The target was spore-associated protein A from Streptomyces: MLFSLFGFALITAPSASAAGYGCSGSLVDSHPIRTTENVTYGNLYLYYDSSTGYNCAVAVKNSAGGAGTASKTTVSIYRCTAGASTGDACTTDASDNDSGNYSSYAGPVKVYAPNRCIRLYANIWHPTNGWIASYWGGNANLAEHC

The starting design was a 69-residue minibinder: QRLSFESMLREAARVLRELRGAKGKEQRRQILKRAQKTFVQLADTEAEEQFAYFFLQNLRAFSEAALGQ

Computed backbone of the complex, before any changes:
Amino acid sequence: MLFSLFGFALITAPSASAAGYGCSGSLVDSHPIRTTENVTYGNLYLYYDSSTGYNCAVAVKNSAGGAGTASKTTVSIYRCTAGASTGDACTTDASDNDSGNYSSYAGPVKVYAPNRCIRLYANIWHPTNGWIASYWGGNANLAEHC
Amino acid sequence: QRLSFESMLREAARVLRELRGAKGKEQRRQILKRAQKTFVQLADTEAEEQFAYFFLQNLRAFSEAALGQ
Repeated sequence: MLFSLFGFALITAPSASAAGYGCSGSLVDSHPIRTTENVTYGNLYLYYDSSTGYNCAVAVKNSAGGAGTASKTTVSIYRCTAGASTGDACTTDASDNDSGNYSSYAGPVKVYAPNRCIRLYANIWHPTNGWIASYWGGNANLAEHC
Repeated sequence: QRLSFESMLREAARVLRELRGAKGKEQRRQILKRAQKTFVQLADTEAEEQFAYFFLQNLRAFSEAALGQ
């Protein structure tokens, strides 16, 4: 084993904090993650990499959502079966999910979905005040980002 | 899973009983904060997270409107 394999080159934490948060491609949409009183706790960012066909999402906490303090943060991406259109029920045939006690963001999560609809979900549990914020695409299981 | 959802329903029922006995805005606020801490440990799926989200937010709104605090 060579010294370059001590995992130093494989431990690149800065890429996780970059604008893409470990997603590649271009930012194609963002959604605020809000409480029922419209207080924004963070943003769900969606990236698309046209060279690979992957859609990639992250849920990023802001200060109102308790950024800097670990709390349960969830992001999910779902690929809808072929032939779905915006607003259809999204019958899922691929998905990725990340949920944990995060200080800054959850993700990246990604699915191969060139020319396919997807559905997005994010949830931020505040660390201390008892509030929860959510983005729940299409108010349930509805296809989007076709 | 089904066990976590059943546990969430039992916790929701307990929260409703506690709110019936609460003596003011501060006590209700503490009940809901404790409920959130329990739900965060129980919720495993998107549906369970959405249950906690809607349950707690609606109870906050209901408490404010119905109990005059």

The site spanned strands and loops of the target, with aromatic side chains (Tyr121, Trp125, Trp131, Trp136), nonpolar Ile132, and positively charged Lys72 and Arg119. The binder met it with its second and third helices and the loop between them. All structures and outcomes here were computed rather than measured, and real binding may differ.

The first step changed binder leucine 9 to arginine, in the first helix and out of steady contact with the target. The variant looked like a worse binder than the start in the prediction, and was dropped. Arginine made no steady contact either, but binder Lys33 left target Asn129, and binder Gln36 lost its hydrogen bonds to the target backbone. The charge may have disturbed the binder's own packing.

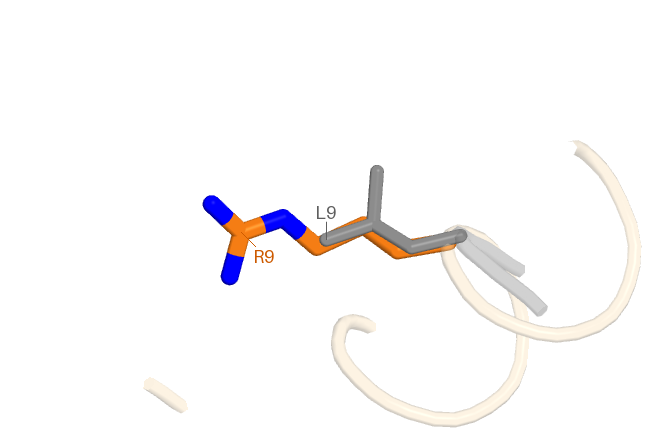
Leucine 9 to arginine, with the old side chain gray and the new one orange; target residues, blue in other close-ups, are too distant to appear. The close-ups each come from a single predicted structure, whose polar contacts are dashed; a bond that most other predictions lack is treated as absent in the text.

The next step changed glutamate 49 to alanine and leucine 56 to glutamine, in the third helix. The glutamate had hydrogen-bonded to target Thr74, Tyr121 and Trp125, while the leucine grazed Gly130 and Ile132. The binder was then expected to grip far more loosely than the current lead, and could not be placed reliably. Losing the glutamate's hydrogen bonds was a plausible cause, though neither mutation was tested alone.

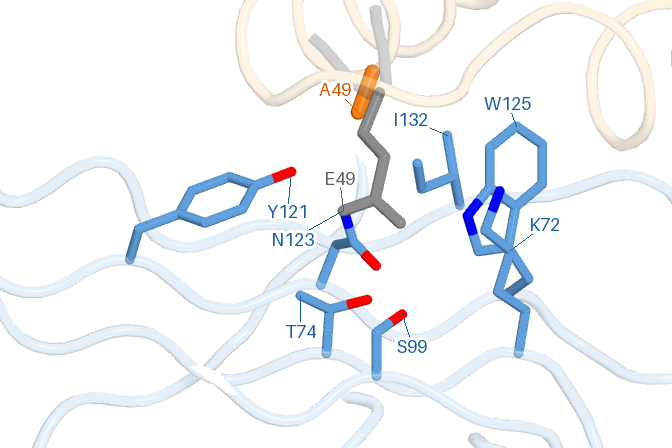
Glutamate 49 to alanine, with target Lys72, Thr74, Tyr121 and Trp125.

Phenylalanine 39 to methionine came with arginine 60 to glutamate. The second-helix phenylalanine had rested on target Trp125; the third-helix arginine had lain against Trp131 and hydrogen-bonded to the Gly130 backbone. Predicted binding fell steeply, leaving no dependable arrangement of the complex. Either the lost aromatic packing or a new negative charge near target Glu37 could have been responsible.

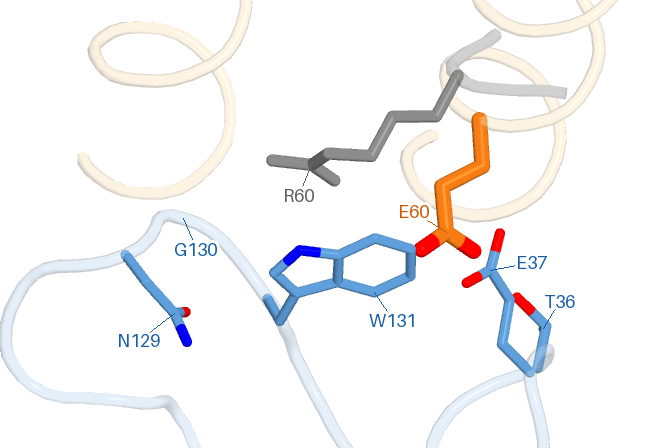
Arginine 60 to glutamate, overlaid on the earlier pose, with target Glu37, Gly130 and Trp131.

Glutamine 36 to tyrosine replaced a second-helix residue that touched target Trp125, Gly130 and Ile132 and hydrogen-bonded to the backbones of His126 and Trp131. Binding was predicted to get neither stronger nor weaker, so glutamine stayed. Tyrosine kept the packing and the His126 bond, which perhaps sufficed despite losing the Trp131 bond and some packing elsewhere.

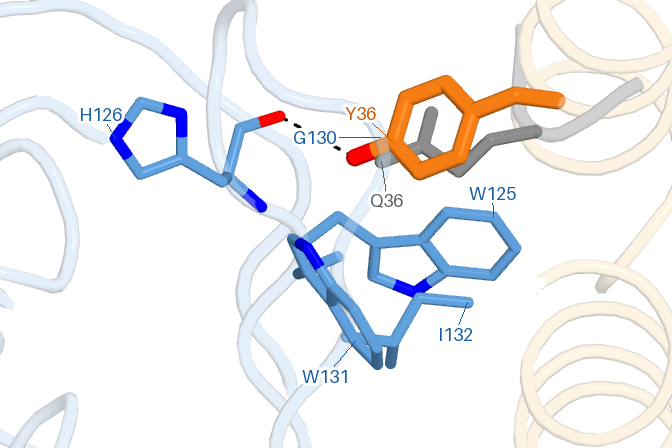
Glutamine 36 to tyrosine, with target Trp125, His126, Gly130, Trp131 and Ile132.

One turn along, valine 40 to alanine altered a residue that sat against target Lys72 and Trp125, its backbone hydrogen-bonded to the lysine. The computed effect was favorable, and this became the current lead. Alanine kept those contacts, and binder Glu49 gained a salt bridge to target Lys72, suggesting that the smaller side chain let the charges approach. Hydrogen bonds from binder Glu49 to target Trp125 and binder Gln50 to target Asn123 were lost.

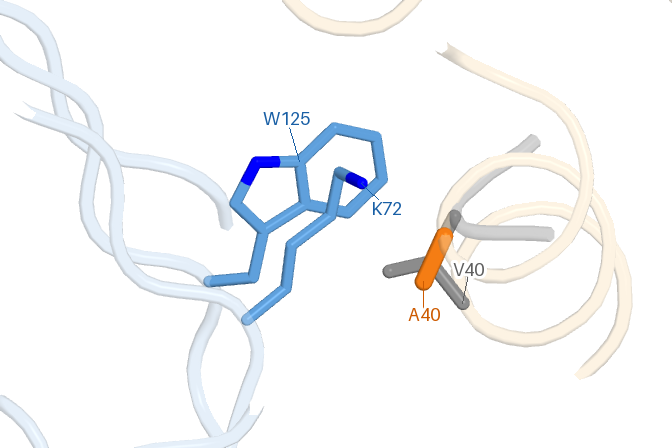
Valine 40 to alanine, with target Lys72 and Trp125.

Alanine 52 to glutamine followed, where the third helix lay against target Trp125. The predicted verdict was strongly unfavorable, and no trustworthy pose emerged. A longer, polar side chain probably found too little room beside the tryptophan ring.

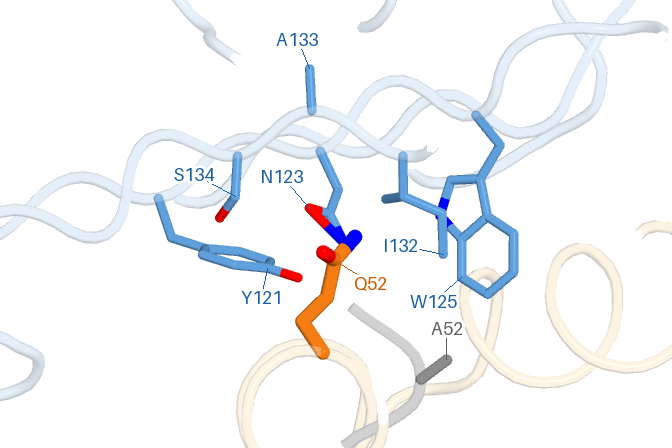
Alanine 52 to glutamine, overlaid on the earlier pose, with target Asn123, Trp125 and Ile132.

The next step paired lysine 37 to arginine with alanine 40 to leucine, in the second helix. The lysine had brushed target Pro127, and the alanine had contacted Lys72 and Trp125. As modelled, the variant looked a far worse binder than the current lead, with its placement uncertain. Crowding by leucine would fit the earlier gain from shrinking position 40, although arginine may have contributed.

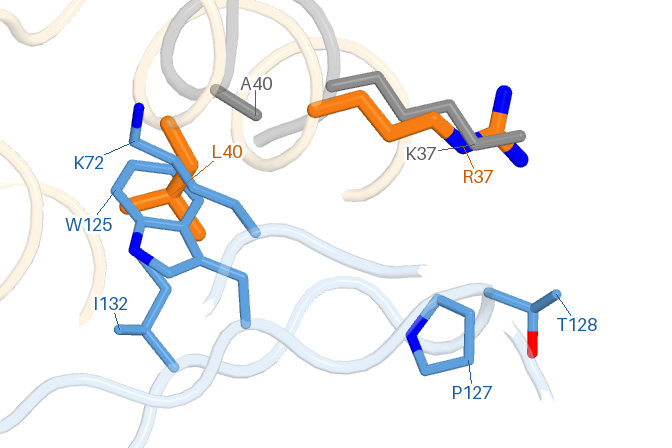
Alanine 40 to leucine and lysine 37 to arginine, overlaid on the earlier pose, with target Lys72, Trp125 and Pro127.

Alanine 52 to leucine and leucine 56 to isoleucine revisited the third helix, where the alanine met target Trp125 and the leucine skimmed Gly130 and Ile132. The expected grip was far looser than the current lead's. Both positions kept their contacts, but binder Gln36 shifted its hydrogen bond from target Trp131 to Gly130 and left Ile132. Together with the glutamine result, this suggested that position 52 had little room for bulk, polar or not, though isoleucine's part was unresolved.

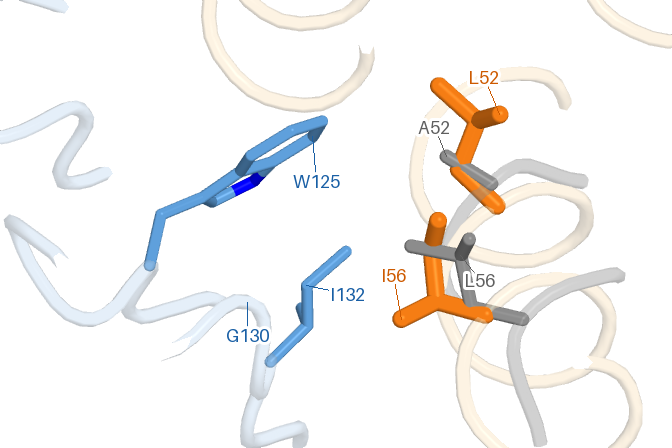
Alanine 52 to leucine and leucine 56 to isoleucine, with target Trp125, Gly130 and Ile132.

Threonine 45 to glycine, in the binder's connecting loop, came with phenylalanine 51 to leucine, in its third helix. Neither original residue touched the target steadily. Predicted binding moved upward, and both mutations joined Ala40 in the current lead. The new residues also lacked steady contacts, so the interface offered no explanation. An easier turn or better internal packing was possible, but neither mutation could be credited alone.

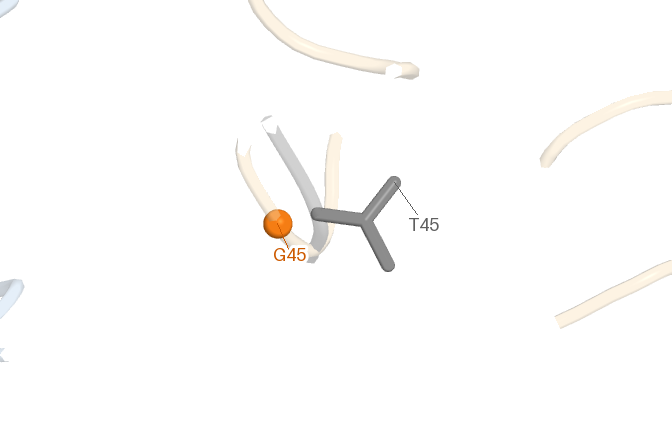
Threonine 45 to glycine, with no target residue close enough to draw.

Leucine 3 to glutamate and glycine 68 to alanine altered the binder's two ends, neither of which engaged the target. The likely effect on binding was negligible, and the current lead stood. Both replacements stayed off the interface, consistent with that result.

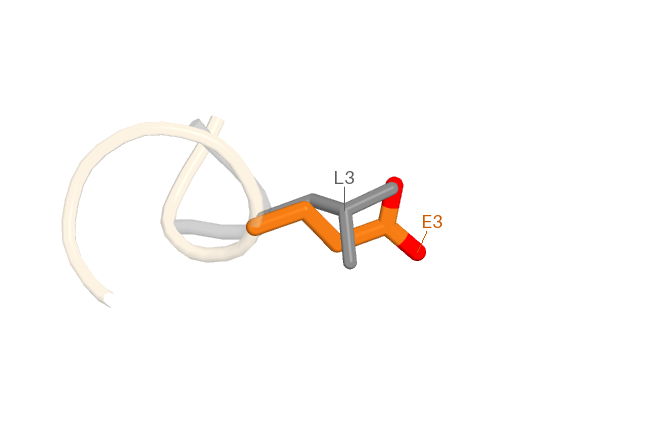
Leucine 3 to glutamate, with no target residue in range.

Leucine 3 to glutamate was then combined with glutamine 41 to glutamate, a second-helix position also without steady target contact. The computed effect was neutral, and neither was kept. The added negative charges found no lasting partner on the target.

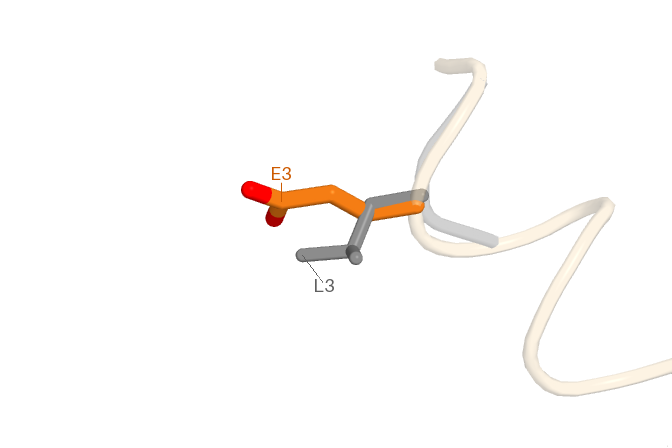
Leucine 3 to glutamate, again without nearby target residues.

Asparagine 58 to glycine, in the third helix, accompanied glycine 68 to alanine; neither position had a steady target partner. The predicted verdict was neutral, leaving the current lead unchanged. No contacts formed at either position, and glycine's tendency to loosen helices carried no evident cost in this pairing.

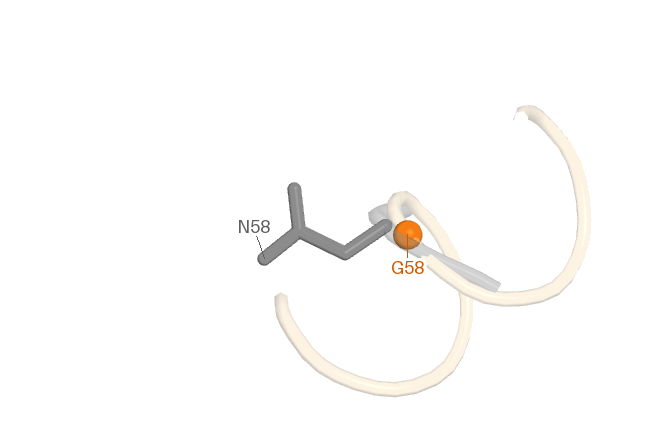
Asparagine 58 to glycine, with no target residue near enough to show.

Glutamine 36 to glutamate came next, with lysine 37 to valine. The glutamine still held its packing and its bonds to the backbones of target His126 and Trp131, while the lysine now hydrogen-bonded to the Pro127 backbone. The variant looked a far worse binder in the prediction. Glutamate retained only a contact with target Gly130, and valine had no steady partner. Unlike glutamine or tyrosine, charged glutamate cannot donate a hydrogen bond to a backbone carbonyl. That may have explained the decline, as may the loss of lysine's bond.

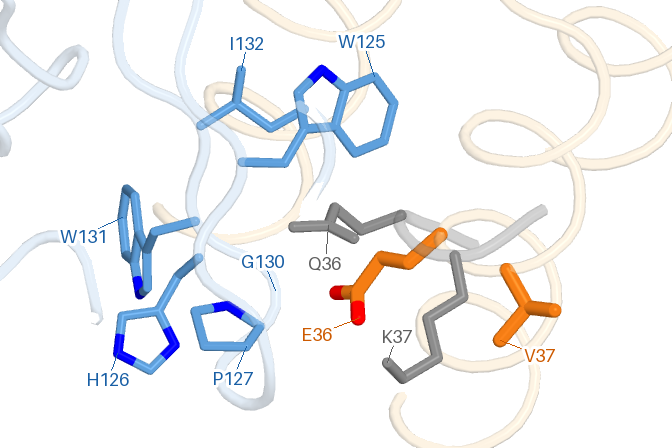
Glutamine 36 to glutamate and lysine 37 to valine, with target His126, Pro127, Gly130 and Trp131.

Alanine 66 to leucine enlarged a residue late in the third helix, clear of the target. The binder was expected to grip about as tightly as the current lead, which was retained. Leucine apparently had no target surface within reach.

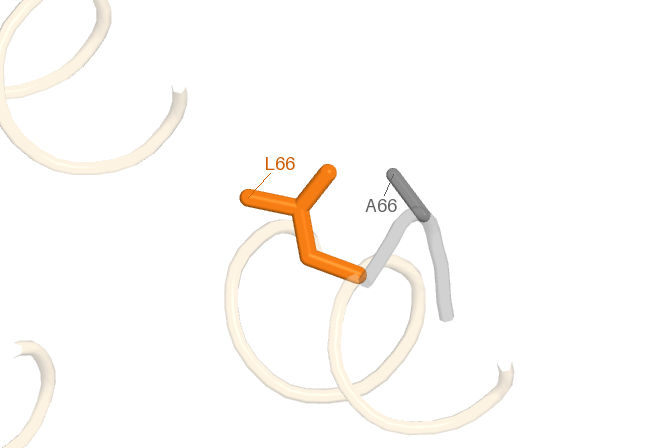
Alanine 66 to leucine, with the old binder overlaid on the new pose and no target residue nearby.

Alanine 43 to phenylalanine was paired with arginine 60 to lysine. The loop alanine had touched target Trp125 and hydrogen-bonded through its backbone to Lys72; the arginine had engaged Gly130 and Trp131. Predicted binding dropped sharply, without a credible bound arrangement. Phenylalanine may have crowded the tryptophan, or lysine may have poorly replaced arginine's flat, hydrogen-bonding tip despite matching its charge.

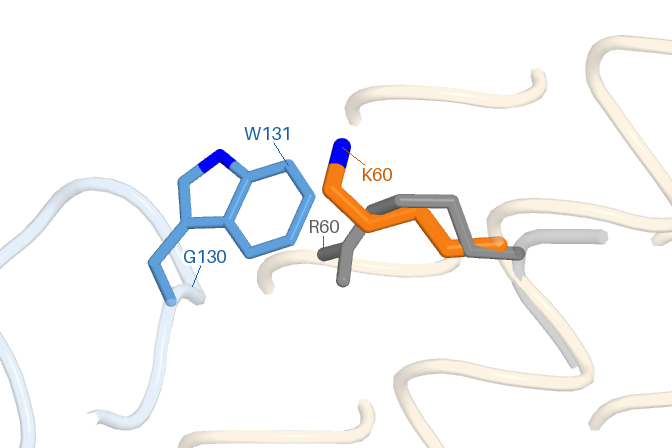
Arginine 60 to lysine, with target Gly130 and Trp131.

Asparagine 58 to glycine was also tried alone, at its third-helix position outside the interface. Binding was predicted to stay about the same, and asparagine remained. Glycine again made no steady contact, suggesting that this side chain mattered little.

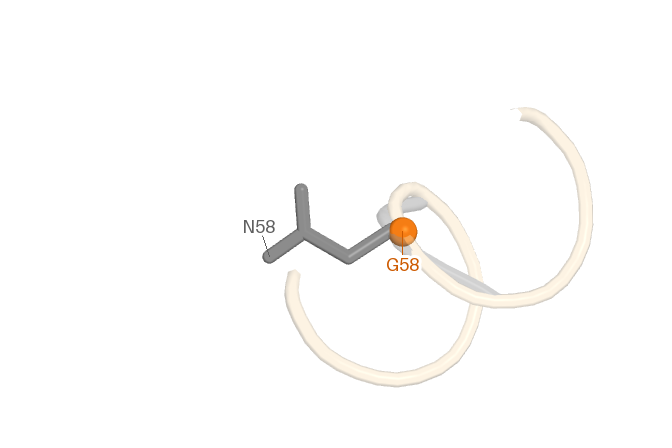
Asparagine 58 to glycine, with the target too distant to draw.

The best design carried valine 40 to alanine, threonine 45 to glycine and phenylalanine 51 to leucine. It was predicted to bind far better than the start, with a confidently modelled interface.

Its sequence was: QRLSFESMLREAARVLRELRGAKGKEQRRQILKRAQKTFAQLADGEAEEQLAYFFLQNLRAFSEAALGQ

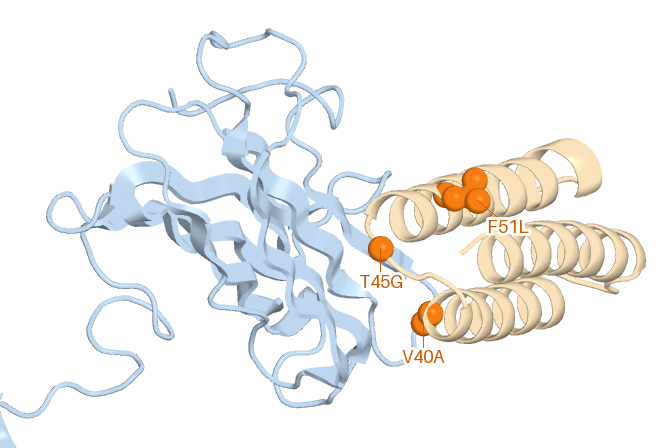
The final complex, with the target pale blue, the binder pale orange and the side chains that differ from the start as orange spheres.

Overall, the predictions favored a close fit around target Trp125, with alanines at binder positions 40, 43 and 52 alongside aromatic Phe39. Single mutations supported small side chains at 40 and 52; the evidence at 39 and 43 came only from pairs.

Around that center, they favored a hydrogen-bond donor at binder position 36 facing the target backbone, glutamate at 49 facing Lys72, Thr74 and Tyr121, and arginine at 60 against Trp131, though these preferences also rested largely on paired mutations. Binder Glu46 formed a salt bridge with target Arg119, while binder Tyr53 and Phe54 covered target Ile132 and Trp136 respectively; these positions were never varied.

The predictions argued against adding bulk beside target Trp125, placing negative charge at binder positions 36 or 60, or putting arginine at position 9. Most other changes outside the interface were neutral, but the binder's Gly45 and Leu51 were favored as a pair.